The target was a bacterial YCII-related domain-containing protein, and the sequence used may represent only one domain of it. Its binding site combined helical surfaces, several strands and two short stretches of loop, with hydrophobic side chains interspersed among polar ones.

The target sequence was: MSDVTHYLYKIQPSRPEMLTHGPTPKEAEIVSQHFAYLKQLTEQGVVILAGRTLNTDESSFGIVILQADSETTARQVMNHDPAVKHEVMHAELFPYRIALMAQNDGP

The starting binder was a nanobody (VHH) of 117 residues: QVQLQESGGGLVEAGGSLRLSCLGSGLTSGIYGMGWFRQAPGKEREFVASINWYDDTTNYADSVKGRFTISRDNAKNTVYLQMSSLKPEDTAVYYCAGAREMYLTVWGQGTQVTVSS

The two are predicted to dock like this:
């Protein structure tokens, strides 16, 4: 087994105008499914973190950091993302190392 | 639960002006940008203007550039659309929209703008 336990996939809209000019009705529907998918995976502990940059030019991107036992499993998670499956967004998968993470202060 | 409420629609003569407002309520910290869309009868909803909360970057549809101005009031989760030099072709239901977590969009109920000739 690989010692890689985390993966990152980077997502960007297939149509850049989704960010500057808003989604089409179809895009909005699929993005809602995409968020629900990620929310469920986060609740299951599969997704560690999901977010996006707040700029809207073409350099904007989102990331999803997930736990998986293999690249094959991580790629299945990425490809089942409704935004990726329906080509509303394109994605790239990378093996990933969480090197540092901030610790929350207690009260 | 972010909720968006438009106001300021109405009837106006061609060449006139109108100011639309959109008030956000609920979990307002979850919105990263807001914009305006419109839908005329028999047409698809189309983009009008947007403003990004991060850097105040604005975007406009070509059909409204130079006539419409989007702005926001940081103190009151409110976005405005100042419409000038109105044309009958601007007649539509105008919707406010807000960008949320990841790529989600939340929509208001719409306000009618009618421009008579």
């Amino acid at each position: 087994m690989s010692d890689v336990t985390h993966y990152l996939y980077k997502i960007q809209p297939s149509r850049p105008e989704m960010l500057t000019h808003g989604p089409t009705p179809k895009e909005a529907e699929i993005v809602s499914q995409h968020f629900a998918y990620l929310k469920q995976l986060t609740e299951q502990g599969v997704v560690i973190l999901a977010g996006r940059t707040l700029n809207t030019d073409e350099s904007s991107f989102g990331i999803v950091i997930l736990q998986a036992d293999s690249e094959t499993t991580a790629r299945q998670v990425m490809n089942h993302d409704p935004a990726v499956k329906h080509e509303v967004m394109h994605a790239e998968l990378f093996p990933y190392r969480i090197a540092l993470m901030a610790q929350n202060d207690g009260p | 639960q972010v909720q968006l409420q438009e106001s300021g629609g109405g009837l106006v003569e061609a060449g006139g002006s109108l100011r639309l407002s959109c008030l956000g309520s609920g979990l307002t910290s979850g919105i990263y940008g807001m914009g305006w869309f419109r839908q005329a009868p028999g047409k698809e909803r189309e983009f009008v203007a947007s403003i990004n909360w991060y850097d105040d970057t604005t975007n406009y549809a070509d059909s409204v550039k130079g006539r419409f101005t989007i702005s926001r009031d940081n103190a009151k989760n409110t976005v405005y659309l100042q419409m000038s030099s109105l044309k009958p072709e601007d007649t539509a239901v105008y919707y406010c929209a807000g960008a949320r977590e990841m790529y989600l969009t939340v929509w208001g109920q719409g306000t009618q703008v009618t421009v008579s000739s």

Residues are numbered sequentially along each chain, without an antibody numbering scheme. All structures and effects reported here were computed, and none was measured.

In the starting model, the binder's CDR3 lay across the target's helices and strands. Its Y103 sat among target I11, M18, L19, V31, R52 and M89, while its E101, M102 and L104 all met target F35. CDR1 and CDR2 reached target L54, CDR2 also engaged T20, and the binder's framework residues F37 and F47 rested against target G22 and H21. Each variant was built from the best design so far, termed the incumbent, and compared with it.

According to the prediction, G30->S with T105->L made the binder better at holding the target. Position 30, in CDR1, had no steady contact with either side chain. In CDR3, T105 had only grazed target P23, whereas leucine settled against it. A longer nonpolar side chain suits the proline ring and plausibly supplied the gain, although the mutations were not tested separately. Both were carried forward.

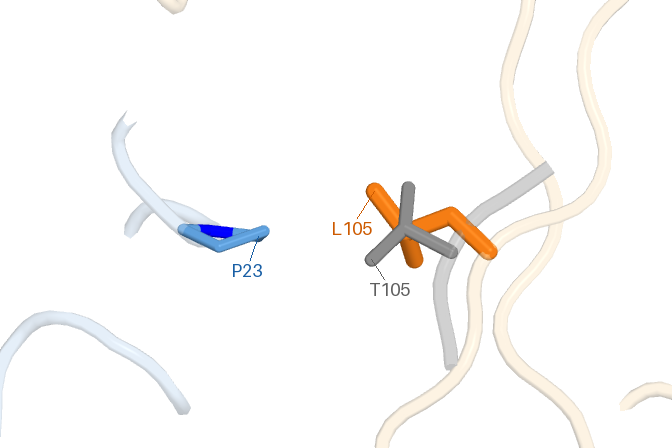
T105->L beside target P23, with the old side chain in gray, the new one in orange and target residues in blue. Throughout, dashed lines are the polar contacts of just the one model drawn; some don't hold up in repeat predictions, and the text doesn't count them.

The binder was next altered by E101->G and L104->S, both in CDR3, and its predicted grip was tightened. Glycine kept little of the glutamate's contact with target F35, and serine retained F35 but gave up the leucine's contacts with V31 and S32. Binder M102 exchanged F35 for H34, and its backbone hydrogen bond moved from R52 to H34. Binder F37 gained target P23, while Y54 lost N55. Smaller residues may have let the loop seat more comfortably, but neither could be credited alone. This variant became the incumbent.

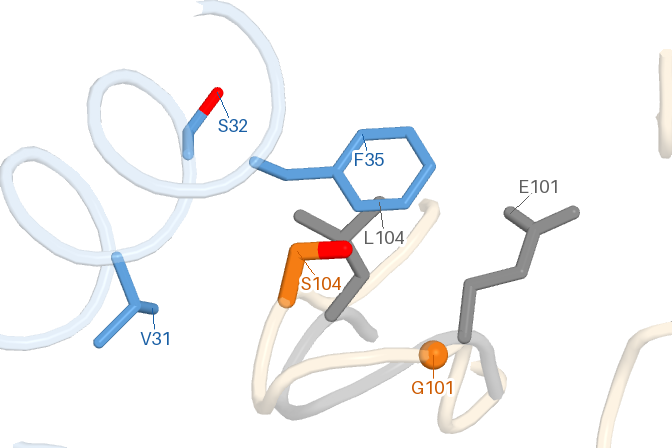
L104->S and E101->G with target V31, S32 and F35.

Combining Y54->W in CDR2 with Y103->H in CDR3 made predicted binding far weaker. Binder Y54 had lain against target L54, and Y103 had occupied a largely hydrophobic pocket while hydrogen bonding to the backbone of target G62. The variant could not be placed reliably, so its contacts were unknown. The smaller, more polar histidine may have filled the pocket poorly, though the tryptophan could also have contributed. The pair was discarded.

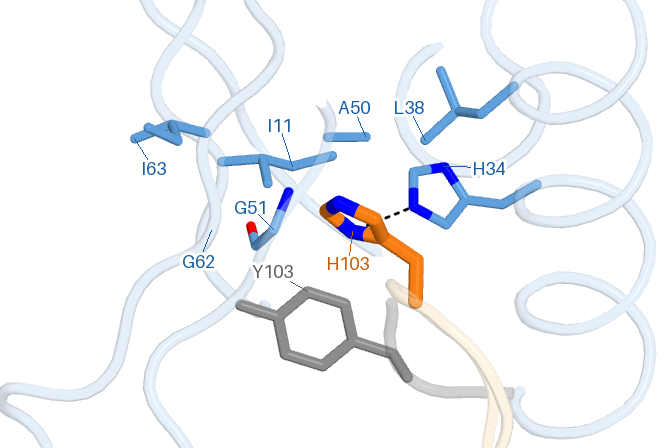
Y103->H with target I11, H34, L38, A50, G51, G62 and I63.

Between the incumbent and the G33->A variant, neither was predicted to be the better binder. This CDR1 position made no lasting contact before or after the addition of a methyl group. Binder Y54 recovered its contact with target N55 without evident benefit, and glycine was retained.

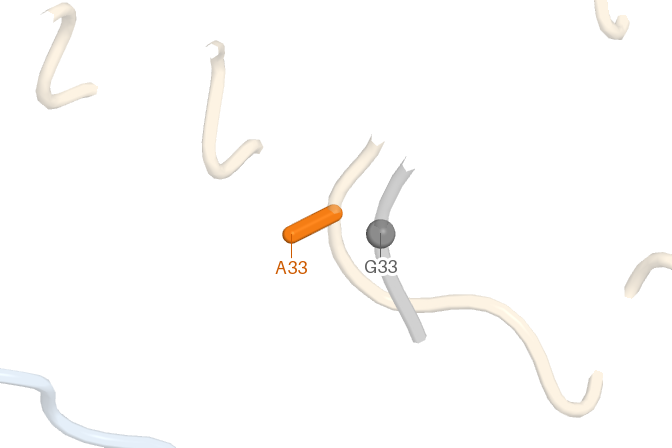
G33->A, with no target residue close enough to be drawn.

The R100->Y variant was expected to bind the target more avidly than the incumbent. Both side chains at this CDR3 position leaned on target F35. Nearby, binder M102 returned to F35 and to its backbone hydrogen bond with R52, releasing H34, while binder F37 lost P23. An aromatic ring is a reasonable partner for phenylalanine, but the benefit may instead have come from removing a long, positively charged side chain from a loop that approached target R52. The mutation was carried forward.

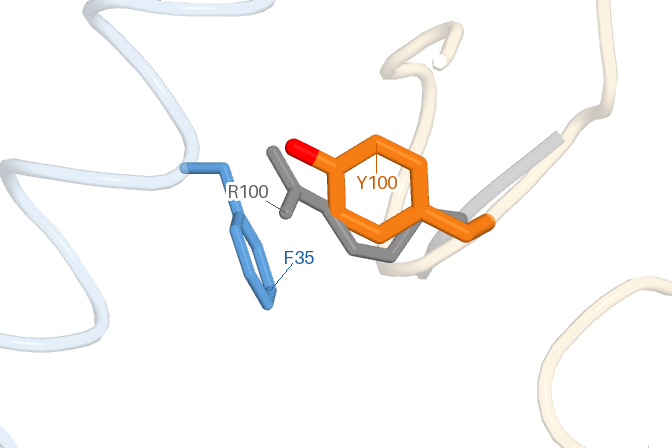
R100->Y beside target F35.

In the prediction, G101->F left the binder far worse at holding the target. Glycine had only brushed target F35 and R52. The new ring pressed against F35, and the neighbouring binder Y100 lost its own contact there. A bulky residue probably crowded this part of CDR3 or disfavoured a backbone shape that glycine allowed. The incumbent kept its glycine.

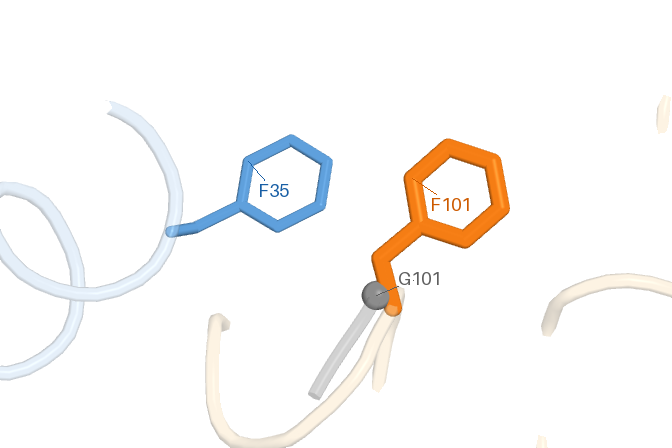
G101->F beside target F35.

With Y103->F and L105->G introduced together, the binder's modelled grip was greatly loosened. Phenylalanine lacks the hydroxyl that presumably formed the tyrosine's hydrogen bond to target G62, and glycine removed the side chain that had covered target P23. No dependable binding arrangement emerged, and the loss could not be divided between the two mutations. Neither was kept.

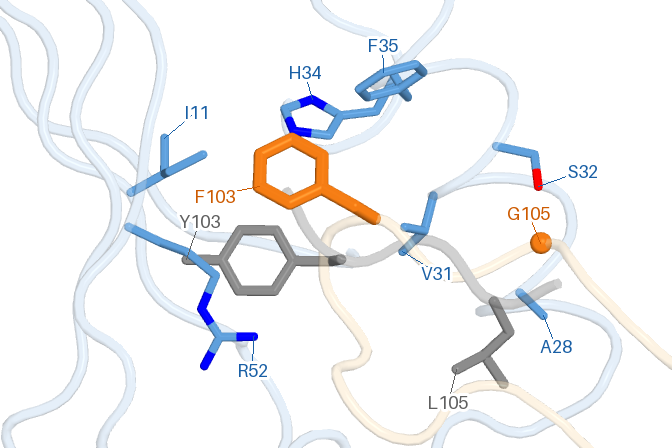
Y103->F and L105->G with target I11, A28, V31, S32, H34, F35 and R52.

The CDR2 pair S50->Q and N59->S made essentially no difference to predicted binding. Both original residues had hydrogen bonded to the backbone of target T20, and both replacements did so too. The longer glutamine also bonded to the backbone of L19 and rested against T20, whereas the shorter serine lost the asparagine's packing with T20 and H21. Gains and losses may have cancelled, and the incumbent stood.

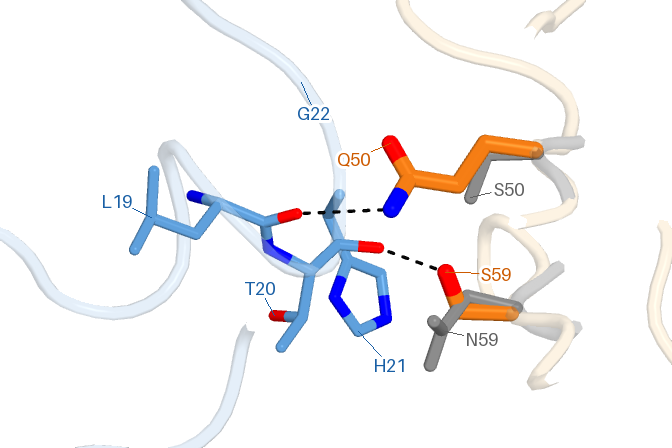
S50->Q and N59->S with target L19, T20, H21 and G22.

Of the incumbent and the Y103->W variant, the better predicted binder was the incumbent. Tryptophan stayed in the pocket, keeping most of the tyrosine's partners and reaching target H34, but it lost L19 and merely touched G62 instead of hydrogen bonding to it. Because this mutation was made alone, it suggested that a larger aromatic surface could not replace the shape and hydroxyl of tyrosine. It was not adopted.

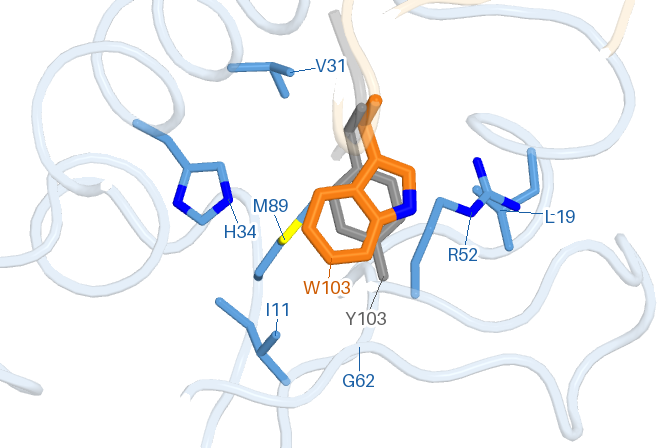
Y103->W with target I11, L19, V31, H34, R52, G62 and M89.

A variant carrying G101->K and S104->Y was expected to bind far less avidly than the incumbent. Both small CDR3 residues had by now only a light touch on the target. Lysine lay against target F35 and tyrosine against S32, while binder Y100 again lost F35. The result was consistent with limited room beside this helix, though the lysine's charge may also have mattered. Both mutations were dropped.

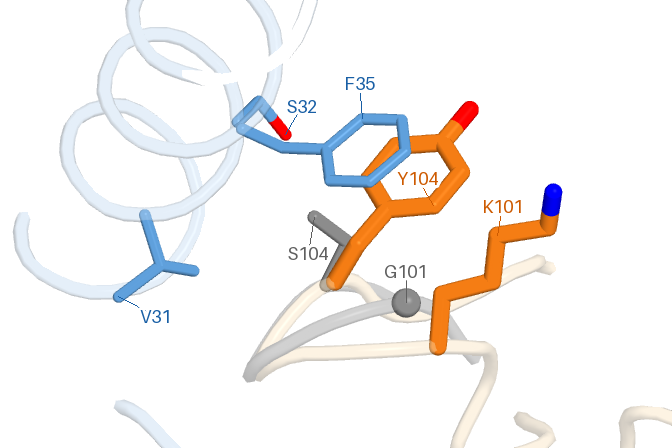
S104->Y and G101->K with target V31, S32 and F35.

M102->F together with Y103->W was computed to make the binder far worse at holding the target. Methionine had fitted against target F35, L38, A50 and G51. Phenylalanine kept these and extended to I11, H34, R52, G62 and V64, but the backbone hydrogen bond to R52 disappeared. The tryptophan lost L19, V31 and the hydrogen bond to G62. The pair fared worse than tryptophan alone, suggesting that two enlarged neighbours overfilled the site despite their broader contact. The variant was rejected.

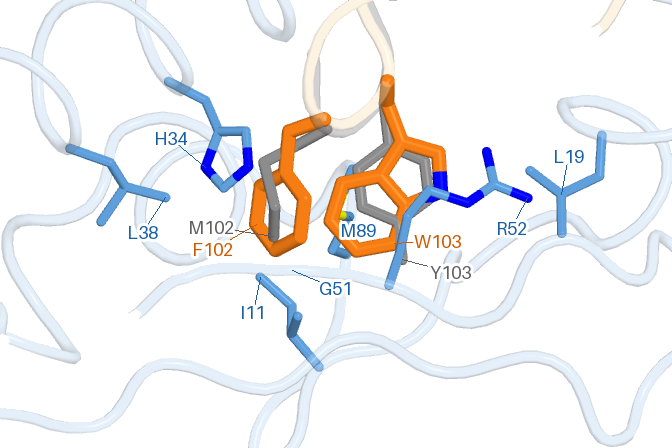
Y103->W and M102->F with target I11, L19, H34, L38, G51, R52 and M89.

When the binder was altered by Y103->L alone, its predicted grip was greatly loosened. Leucine still met target L19, R52 and M89, but lost I11, M18, V31 and the hydrogen bond to G62. Binder M102 also lost A50, and its hydrogen bond to R52 gave way to simple contact. Hydrophobic character thus appeared insufficient without the tyrosine's reach and polar tip, and tyrosine was retained.

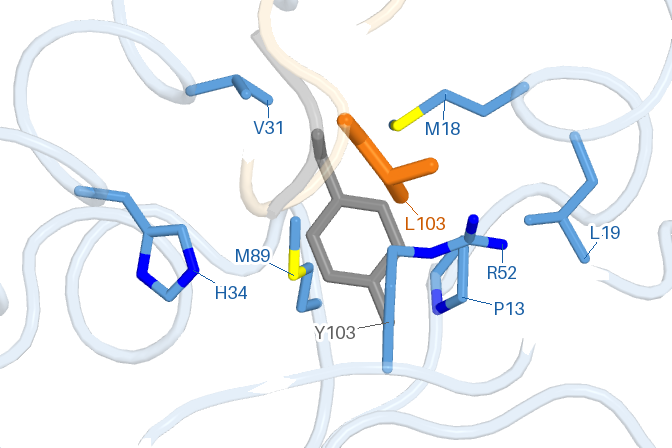
Y103->L with target P13, M18, L19, V31, H34, R52 and M89.

The mutations Y32->K in CDR1 and G101->Q in CDR3 made predicted binding weaker. Binder Y32 had touched target R52 and L54, whereas lysine kept only L54 and may have been disfavoured by the arginine's like charge. Glutamine added contact with target F35. Elsewhere, binder M102 shifted its hydrogen bond from R52 to H34, Y103 lost M18, and F37 regained P23. Either mutation could have caused the decline, and neither was carried forward.

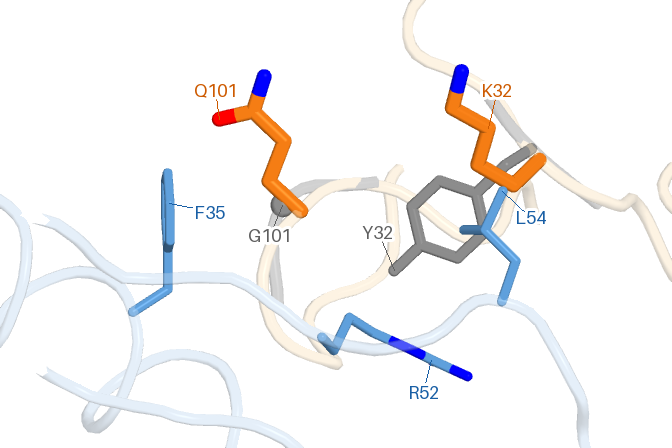
Y32->K and G101->Q with target F35, R52 and L54.

Neither the incumbent nor the Y100->D variant emerged as the better predicted binder. Aspartate made no steady contact where tyrosine had met target F35. Binder M102 gained I11 and G62, lost L38, and moved its hydrogen bond from R52 to H34. Neither the ring at position 100 nor that particular bond therefore seemed essential. The earlier gain from R100->Y may have owed more to losing arginine, and the displacement of Y100 was unlikely to explain the losses at position 101 by itself. Tyrosine remained in place.

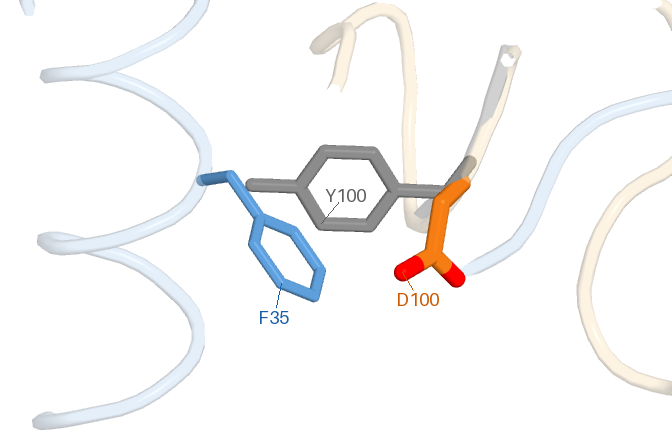
Y100->D beside target F35.

The variant with Y103->N and S104->K was predicted to bind far less avidly than the incumbent. Asparagine put a short polar group in place of the pocket-filling ring, and lysine put a long, charged chain where serine had skimmed target V31, S32 and F35. The complex was too uncertain for contacts to be assigned. Loss of the tyrosine was a plausible cause, although the lysine's share was unknown. The incumbent was unchanged.

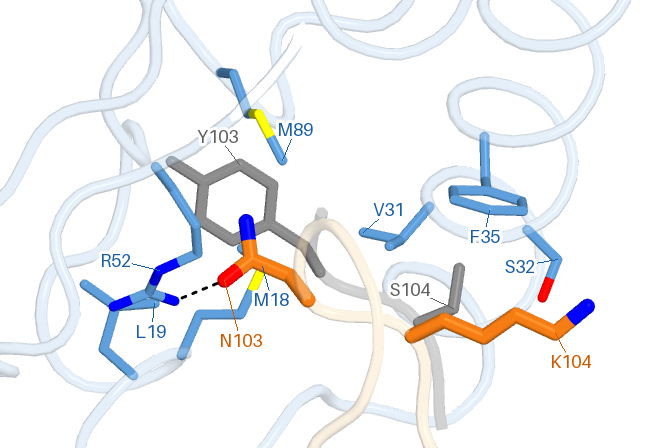
Y103->N and S104->K with target M18, L19, V31, S32, F35, R52 and M89.

According to the prediction, Y32->G with Y103->W made the binder far worse at holding the target. Glycine abolished the contacts of position 32 with target R52 and L54. Tryptophan kept the tyrosine's packing partners and added H34, but again failed to hydrogen bond to G62. The loss exceeded that from tryptophan alone, implying that binder Y32 offered useful support. This pair was also set aside.

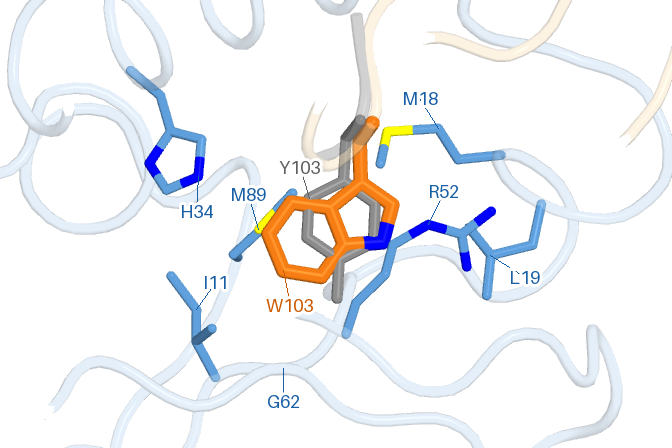
Y103->W with target I11, M18, L19, H34, R52, G62 and M89.

The binder was then altered by L105->M, and its modelled grip stayed about as it was. Methionine rested on target P23 just as leucine had, suggesting that either nonpolar side chain could cover the proline. Leucine was retained.

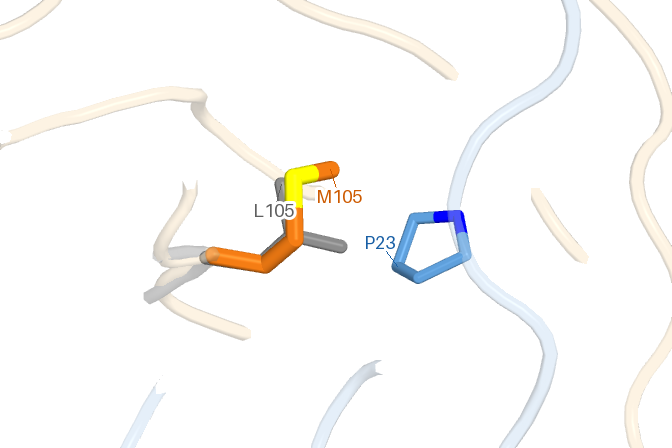
L105->M beside target P23.

The best design overall carried G30->S, R100->Y, E101->G, L104->S and T105->L. It was predicted to bind far better than the starting nanobody, with a confidently modelled interface.

Its sequence was: QVQLQESGGGLVEAGGSLRLSCLGSGLTSSIYGMGWFRQAPGKEREFVASINWYDDTTNYADSVKGRFTISRDNAKNTVYLQMSSLKPEDTAVYYCAGAYGMYSLVWGQGTQVTVSS

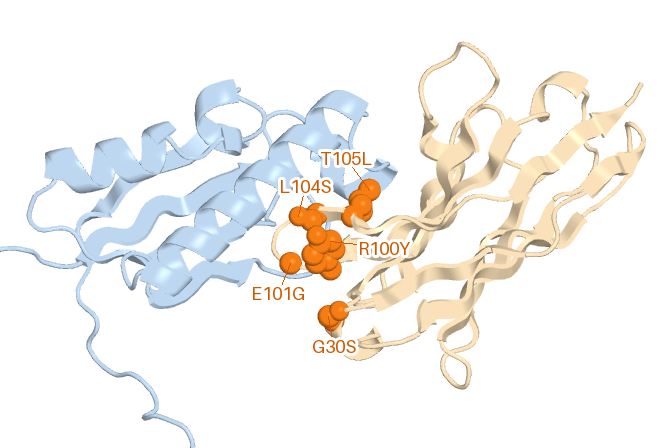
The final complex, with the target in pale blue, the binder in pale orange and side chains that differ from the start as orange spheres.

Above all, the predictions favoured tyrosine at binder position 103, filling the pocket of target I11, M18, L19, V31, R52 and M89 and hydrogen bonding to the G62 backbone. Every variant that replaced it fared worse. Beside it, they favoured a flexible methionine at 102 against target F35, L38, A50 and G51, glycine at 101, and a small residue at 104, although the evidence for 102 and 104 came from paired mutations. Position 100 did better with tyrosine than arginine and tolerated aspartate, while leucine or methionine at 105 suited target P23.

Outside CDR3, the favoured design kept Y32 against target R52 and L54, and polar residues at 50 and 59 able to bond to the T20 backbone. Its Y54 met target L54 and N55, and the untested framework residues F37 and F47 met G22 and H21. The predictions argued against replacing Y103, stripping the ring from position 32, or adding bulk at 101, 102 and 104, even where a larger side chain touched more of the target.